# Substitutions in a minibinder against an Asgard peroxiredoxin

An aspartate in a loop near the target's C-terminus marks this binding site, offering a negative charge beside a stretch of hydrophobic side chains and exposed backbone. The target is a thioredoxin-dependent peroxiredoxin from the Asgard group, and the binder is an 87-residue helical minibinder. Every structure and every effect on binding described here comes from computation, not experiment.

Target sequence: MLKIGHKAPDFTTTTESGETVKLSSFKGKKIFLYFYPKDNTSGCQAEACSIRDSYNVFEKSDIPVFGVSGGTEKSHNSFKEKNNLPFPLLMDEEFKIAKLYNVYQKKSMYGKEYMGIERTTFLIDEKGIIEGIFGGSEGIEKVKTKEHADQVIKFWDLKL

Starting binder: QPPKDPKAEKRYRKRARKELKRHLKEAKRRLNKKKISEERKRAKRREMNRLAVEIYQKMVDNYKKGKKDMDKLLKEFRKQLDKIEKK

The two are predicted to dock like this:
């Protein structure tokens, strides 16, 4: 399990628009990296819209924001367009990134178990070290979808 | 090692989060009243936030090892919060 003080595992992937993202290329900046279960569901919309509504705070602080899920490029584009999301959505084919971050977990719904992304946020410092976690087994707080941007703003004590 | 009682662990985690949040809020109130720059206050608040997560992870790890020493770790948390404030 990833903990505070661990190096954020590096990865390379593409955004919903086909642009390449390598996580380690953002060293020197804090990074808001969040994992969400599925595009176009109510909880994931609330979470993404919370971040959208406060995006100017992250932009002003020069903090890249990345959302990660296993959806298709088409699904990610739809989700981004319908909600006017101003940040990239990263492709996670076969849940490779979610597995690397240990957030691809056994889940239970109506007595049935299945594998999926556990809603989790990693706050990564300028040296690529994890300094904050929300959700999952290691987060001090659950992700509060409607208030998630505020949780991060408070954690990093960002200027409004 | 698998959790022996998932419901008991969930209750322990909830209590740990609640206690850490309470102590963190109190420490920040004292910090906010100090006569130092807002920049220095912000840096200290960030450090306090990171410490809370670190102590939480220790509480959970100890619980999984059969040690329920939340009060001891809360005392350690308060001491470290005081050090951050006084740096």
């Amino acid at each position: 399990m990833l903990k505070i003080g661990h190096k954020a595992p590096d990865f390379t992937t593409t955004t919903e628009s086909g642009e390449t993202v390598k996580l380690s290329s953002f060293k020197g900046k804090k990074i808001f990296l969040y994992f969400y279960p599925k595009d176009n569901t109510s909880g994931c919309q609330a979470e993404a819209c919370s971040i959208r509504d406060s995006y100017n705070v992250f932009e002003k602080s020069d903090i890249p924001v990345f959302g990660v899920s296993g959806g298709t490029e088409k699904s990610h584009n739809s989700f981004k367009e319908k909600n006017n999301l101003p940040f990239p959505l990263l492709m996670d084919e076969e849940f490779k990134i979610a597995k690397l971050y240990n957030v691809y977990q056994k889940k239970s719904m109506y007595g049935k178990e299945y594998m999926g992304i556990e809603r989790t946020t990693f706050l990564i410092d300028e040296k690529g070290i994890i300094e904050g976690i929300f959700g999952g087994s290691e987060g001090i707080e659950k992700v509060k979808t409607k208030e998630h941007a505020d949780q991060v703003i408070k954690f990093w004590d960002l200027k409004l | 090692q698998p959790p022996k009682d998932p419901k008991a662990e969930k209750r322990y985690r909830k209590r740990a989060r609640k206690e850490l949040k309470r102590h963190l809020k109190e420490a920040k109130r004292r910090l906010n009243k100090k006569k130092i720059s807002e920049e220095r206050k912000r840096a200290k608040r960030r450090e306090m936030n990171r410490l809370a997560v670190e102590i939480y992870q220790k509480m959970v790890d100890n619980y999984k090892k059969g040690k329920k020493d939340m009060d001891k770790l809360l005392k350690e948390f308060r001491k470290q919060l005081d050090k951050i404030e006084k740096k």

At the start, binder helix 1 lays Arg13, Arg17 and Leu20 against the target loop carrying Ser137 and Ile140. On helix 2, Arg42 and Arg45 pair with that aspartate, target Asp157, while binder Val53 and Gln57 meet target Ile4. Each mutant is made from, and compared with, the best design so far, called the baseline.

## p.Arg13Ala and p.Arg17Tyr

The mutant combining p.Arg13Ala and p.Arg17Tyr comes out far behind in the prediction. In the baseline, these helix 1 arginines hydrogen-bond to the target backbone, Arg13 at Ser137 and Arg17 at Ile140. The mutant cannot be placed reliably on the target, so its contacts are unknown. Losing two long, flexible hydrogen-bond donors is a plausible cause, but the effects cannot be separated. Neither substitution is kept.

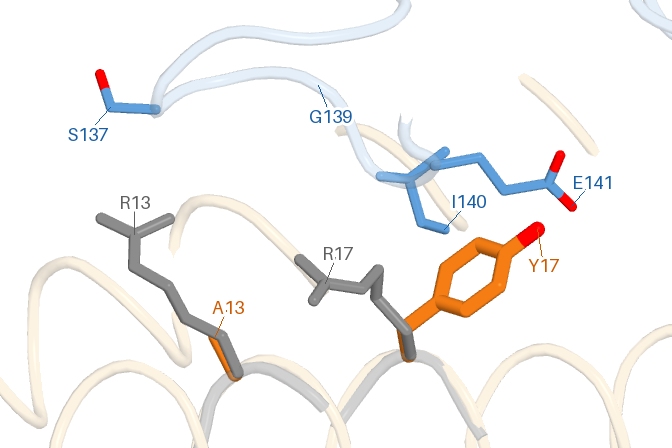
Binder p.Arg13Ala and p.Arg17Tyr are laid onto the earlier pose, with old side chains gray, new ones orange, and target Ser137, Gly139, Ile140 and Glu141 blue. Each close-up shows one of several predicted models, with close polar atoms joined by dashes; the text counts only contacts that most of the models share.

## p.Lys64Arg

With p.Lys64Arg, predicted binding is improved. Lys64, on binder helix 2, has no lasting contact with the target, whereas arginine hydrogen-bonds to target Ser137 and forms a salt bridge with Glu138. The charge is the same, so the gain probably reflects the reach and extra donors of the guanidinium group.

Elsewhere, binder Arg17 adds hydrogen bonds to the backbone of target Gly136 and Gly139, and binder Val53 meets target Phe155, although binder Arg13 loses its backbone bond. This mutant becomes the baseline.

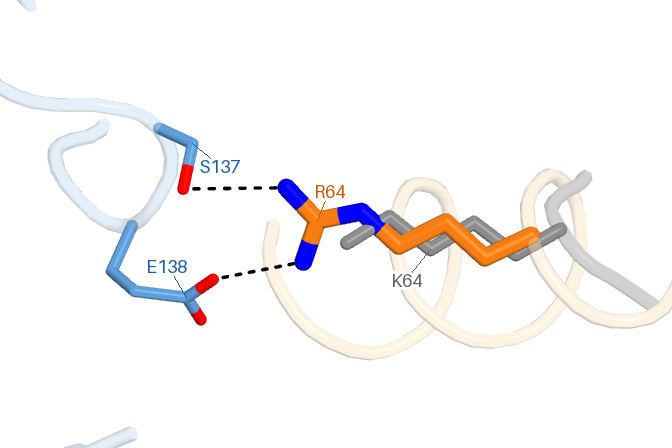
Binder p.Lys64Arg is shown with target Ser137 and Glu138.

## p.Glu54Gly and p.Arg64Tyr

Together, p.Glu54Gly and p.Arg64Tyr are predicted to destabilize the complex. Binder position 54, on helix 2, only grazes target Ile4 before and after. Tyrosine at 64 gives up the bonds to target Ser137 and Glu138, and binder Arg17 loses its two added backbone bonds. These losses could explain the result, though glycine may also weaken the helix. The baseline stands.

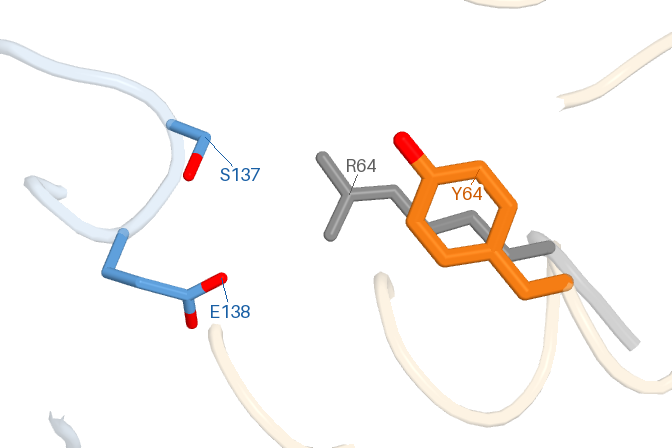
Binder p.Arg64Tyr appears beside target Ser137 and Glu138.

## p.Gln57Ser

Predicted binding is reduced by p.Gln57Ser. In the baseline, binder Gln57 rests against target Lys3 and Ile4 and hydrogen-bonds to the backbone of Ile4 and Glu138, linking two target loops. Serine seems too short to make that link and only brushes Lys3 and Glu138. The salt bridge from binder Arg50 to target Glu131 also disappears, and the mutant is set aside.

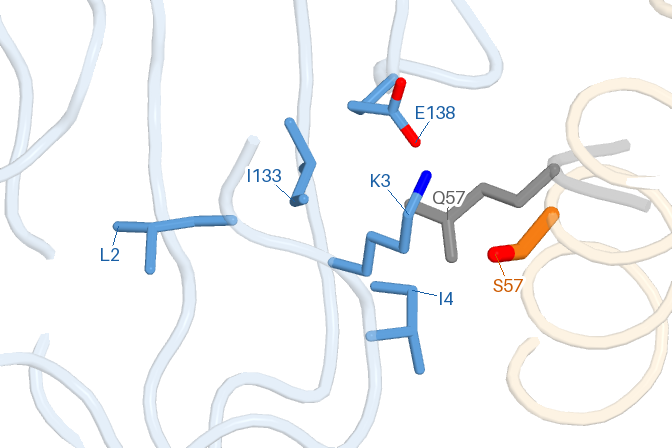
Binder p.Gln57Ser is drawn with target residues including Lys3, Ile4 and Glu138.

## p.Arg42Phe and p.Glu54Ala

Pairing p.Arg42Phe with p.Glu54Ala greatly reduces predicted binding. Binder Arg42 lies against target Asp157 and Lys159 and hydrogen-bonds to the Asp157 backbone, while binder Glu54 hardly reaches the target. No dependable binding arrangement emerges for the mutant. A phenyl ring cannot supply that hydrogen bond, which makes position 42 a suspect, although this pair does not isolate it. Both substitutions are dropped.

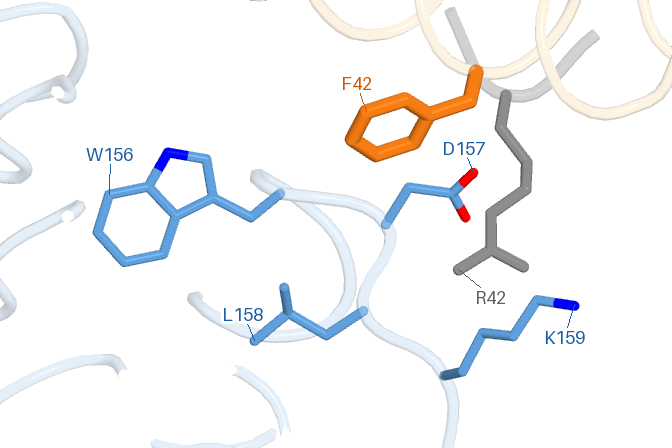
Binder p.Arg42Phe is shown with target Trp156, Asp157, Leu158 and Lys159.

## p.Glu54Asp and p.Gln57Ala

The combination of p.Glu54Asp and p.Gln57Ala is predicted to destabilize the complex severely. Aspartate keeps the negative charge at binder position 54 and the marginal contact with target Ile4. Alanine at 57 retains none of the glutamine's packing or hydrogen bonds, and binder Leu20 loses its close contact with target Ile140. The emptied position 57 may matter most, but the two substitutions share the result. Neither is carried forward.

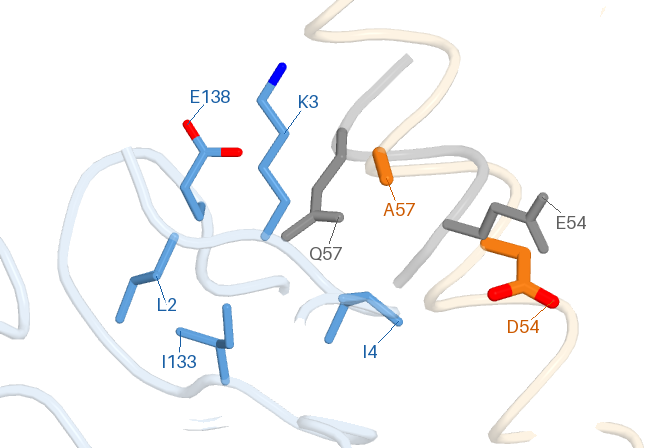
Binder p.Glu54Asp and p.Gln57Ala appear with target residues including Lys3, Ile4 and Glu138.

## p.Arg13Tyr and p.Leu20Lys

With p.Arg13Tyr and p.Leu20Lys, the design falls far behind in the prediction. In the baseline, binder Arg13 leans on target Ser137 and binder Leu20 on target Ile140. The mutant's placement is too uncertain to give new contacts. A rigid ring may fit the loop poorly, a charged lysine may be a poor neighbour for isoleucine, or both. The baseline is retained.

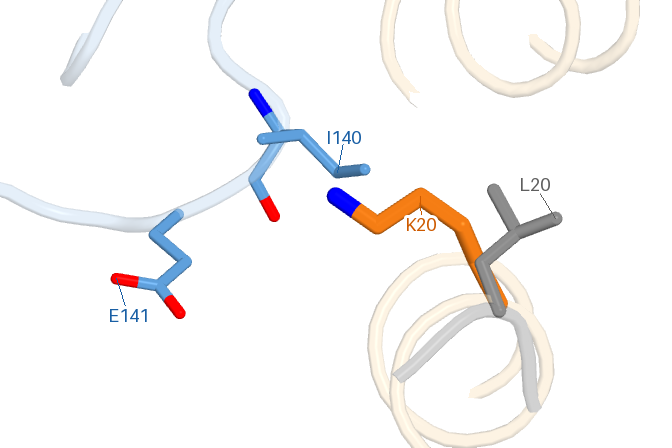
Binder p.Leu20Lys is overlaid on the earlier pose, beside target Ile140 and Glu141.

## p.Glu54Arg and p.Gln57Ser

The mutant combining p.Glu54Arg and p.Gln57Ser comes out ahead in the prediction. Binder Ser57 sits against target Ile4 without the glutamine's hydrogen bonds, and Arg54 only skims Ile4, as the glutamate does. Binder Leu20 eases away from target Ile140, and binder Arg50 loses its contacts with target Glu131. These contacts do not explain the gain.

Because p.Gln57Ser alone falls behind the same baseline, Arg54 makes the difference when serine is present. Reversing the charge may suit nearby acidic groups on the target, though Arg54 is not tested alone. Both substitutions enter the baseline.

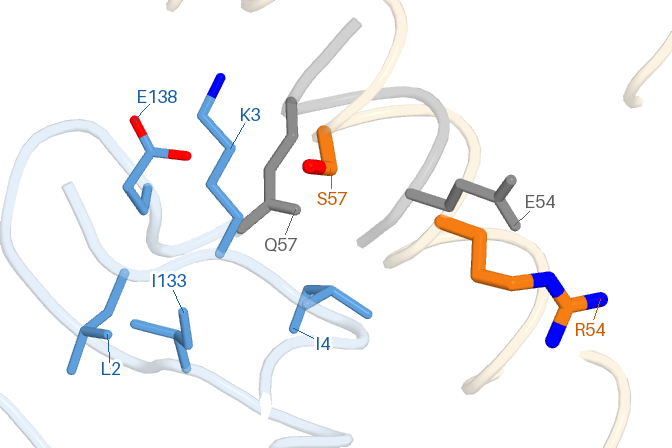
Binder p.Glu54Arg and p.Gln57Ser are drawn with target residues including Lys3, Ile4 and Glu138.

## p.Arg45Tyr

Predicted binding is sharply reduced by p.Arg45Tyr. Arg45, on binder helix 2, lies against target Asp157 and forms a salt bridge with it. With tyrosine there, the binder finds no convincing position on the target. This single substitution suggests that the aspartate needs a positive partner, which a neutral ring cannot provide. Arg45 stays.

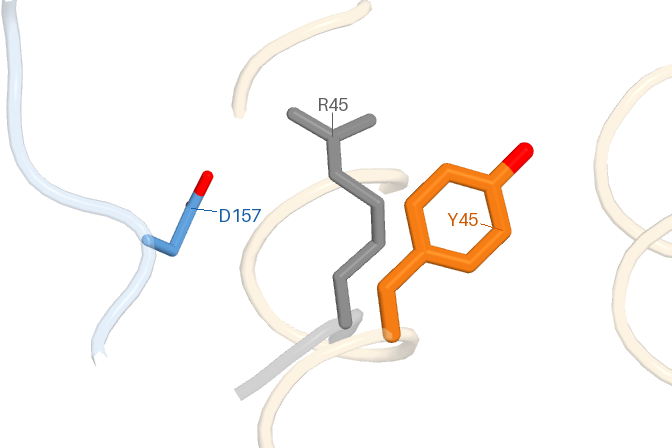
Binder p.Arg45Tyr is shown next to target Asp157.

## p.Arg29Lys

After p.Arg29Lys, predicted binding is essentially unchanged. Neither side chain at this helix 1 position engages the target steadily, and the charge is conserved. Binder Asp61 gains packing against target Lys3 but also comes near the like charge of target Glu138, with no evident net benefit. The baseline keeps Arg29.

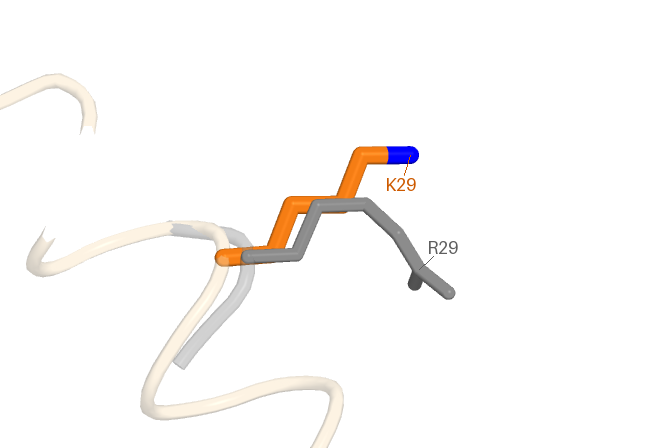
Binder p.Arg29Lys is shown with no target residue close enough to draw.

## p.Leu20Lys

On its own, p.Leu20Lys is predicted to destabilize the complex greatly. Binder Leu20 makes only glancing contact with target Ile140 in this baseline, yet the mutant has no well-defined bound arrangement. So light a contact does not account for so large an effect. Lysine may bring charge into a hydrophobic pocket of the interface or disturb the binder's own helix packing. Leucine is kept.

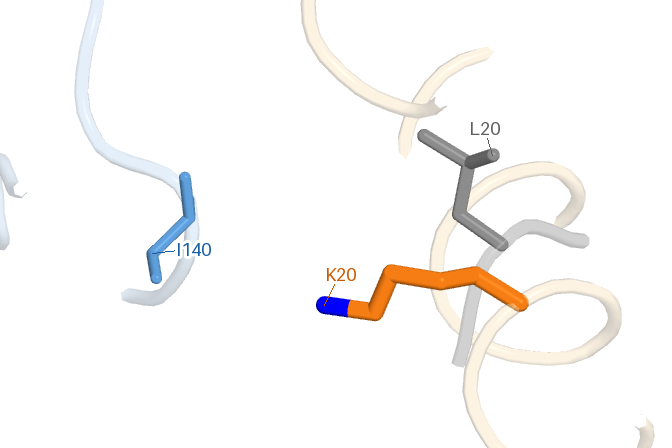
Binder p.Leu20Lys appears beside target Ile140.

## p.Val53Ala

The substitution p.Val53Ala is predicted to stabilize the complex. Val53, on binder helix 2, touches target Ile4, Ile140 and Phe155, and alanine keeps Ile4 and Phe155 while releasing Ile140. Meanwhile, binder Arg50 regains packing against target Glu131, and binder Arg54 settles onto target Ile4. The smaller side chain may let the helix seat more closely, and alanine also favors helices more than branched valine does. The baseline now includes Ala53.

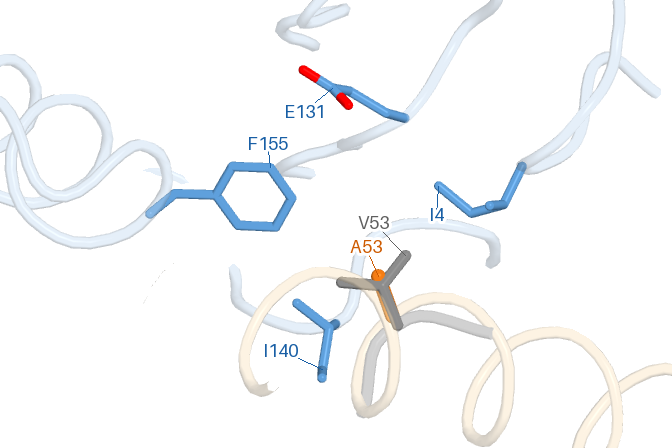
Binder p.Val53Ala is drawn among target Ile4, Glu131, Ile140 and Phe155.

## p.Arg42Tyr

The p.Arg42Tyr mutant comes out far behind in the prediction. Tyrosine still touches target Asp157, but the arginine's salt bridge, backbone hydrogen bond and contact with target Lys159 are gone. Binder Arg46 picks up salt bridges with target Glu126 and Glu131 while nearing the positive target Lys30.

On binder helix 1, Arg13 loses its packing on target Ser137, and Arg17 its bonds to target Gly136 and Gly139. Arg42 thus appears to help position the whole binder, consistent with the earlier phenylalanine mutant, and it is retained.

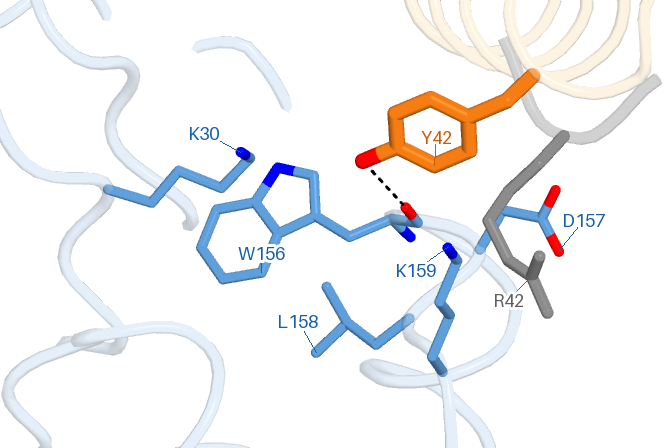
Binder p.Arg42Tyr is shown with target Lys30 and Trp156 through Lys159.

## p.Tyr56Glu

With p.Tyr56Glu, predicted binding is greatly reduced. Tyr56, on binder helix 2, covers target Glu138, Gly139 and Ile140 and hydrogen-bonds to the Ser137 backbone. Glutamate keeps only the Ile140 contact. Binder Arg13 trades packing for backbone hydrogen bonds, while binder Arg17 loses those to target Gly136 and Gly139. A broad ring probably suits this glycine-rich, acidic loop better than another negative charge does. Tyr56 remains.

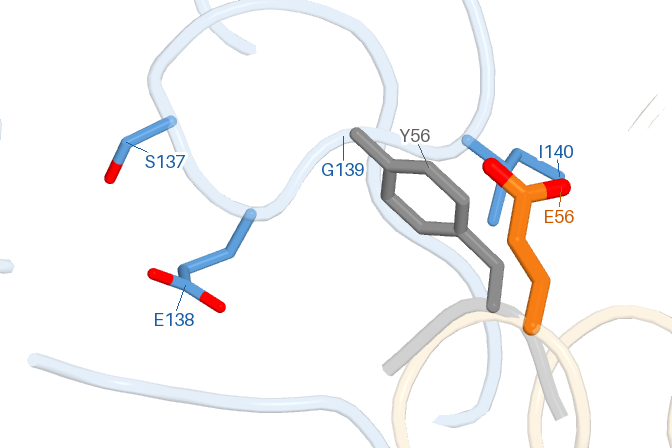
Binder p.Tyr56Glu appears with target Ser137, Glu138, Gly139 and Ile140.

## p.Lys21Arg

The p.Lys21Arg mutant comes out about level in the prediction. Lys21, on binder helix 1, sits near the like charge of target Lys144, whereas arginine makes no persistent target contact. Relieving that proximity brings no clear gain, suggesting that any repulsion is minor. The substitution is not adopted.

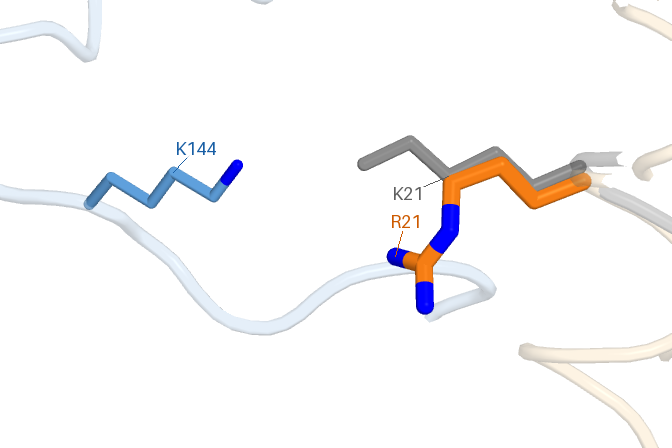
Binder p.Lys21Arg is drawn with target Lys144.

## The design with p.Val53Ala, p.Glu54Arg, p.Gln57Ser and p.Lys64Arg

The best design carries these four helix 2 substitutions. It comes out far ahead of the starting binder in the prediction, and its interface is modelled with confidence.

Final binder: QPPKDPKAEKRYRKRARKELKRHLKEAKRRLNKKKISEERKRAKRREMNRLAARIYSKMVDNYRKGKKDMDKLLKEFRKQLDKIEKK

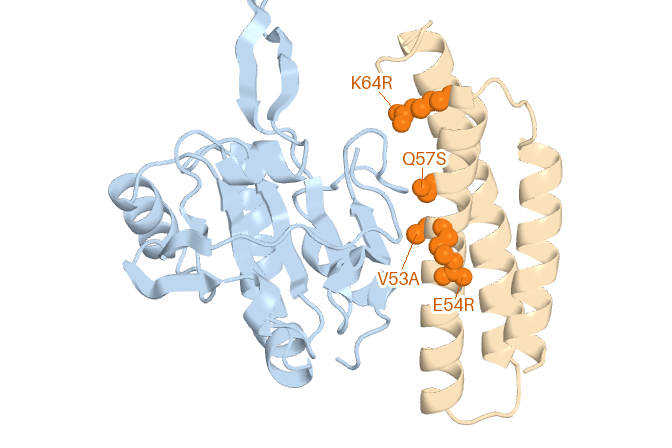
The whole final complex shows the target in pale blue and the binder in pale orange, with side chains that differ from the start as orange spheres.

## What this target wants from a binder

The predictions favor arginines at binder positions 42 and 45, both paired with target Asp157. Along the target loop from Gly136 to Ile140, they favor tyrosine at binder position 56 and arginine at 64, which reaches target Glu138. Binder Arg13 and Arg17 also line that loop, although neither is changed alone. Binder Asn49 bonds to the backbone of target Lys154 and Phe155, and binder Asp61 pairs with target Lys3, but both are untested.

Near target Ile4 and Phe155, the preferred binder residues are a small alanine at 53 and arginine at 54 together with serine at 57. The predictions argue against aromatic replacements for the interface arginines, lysine in place of Leu20, glutamate at 56, and shortening Gln57 while position 54 remains acidic.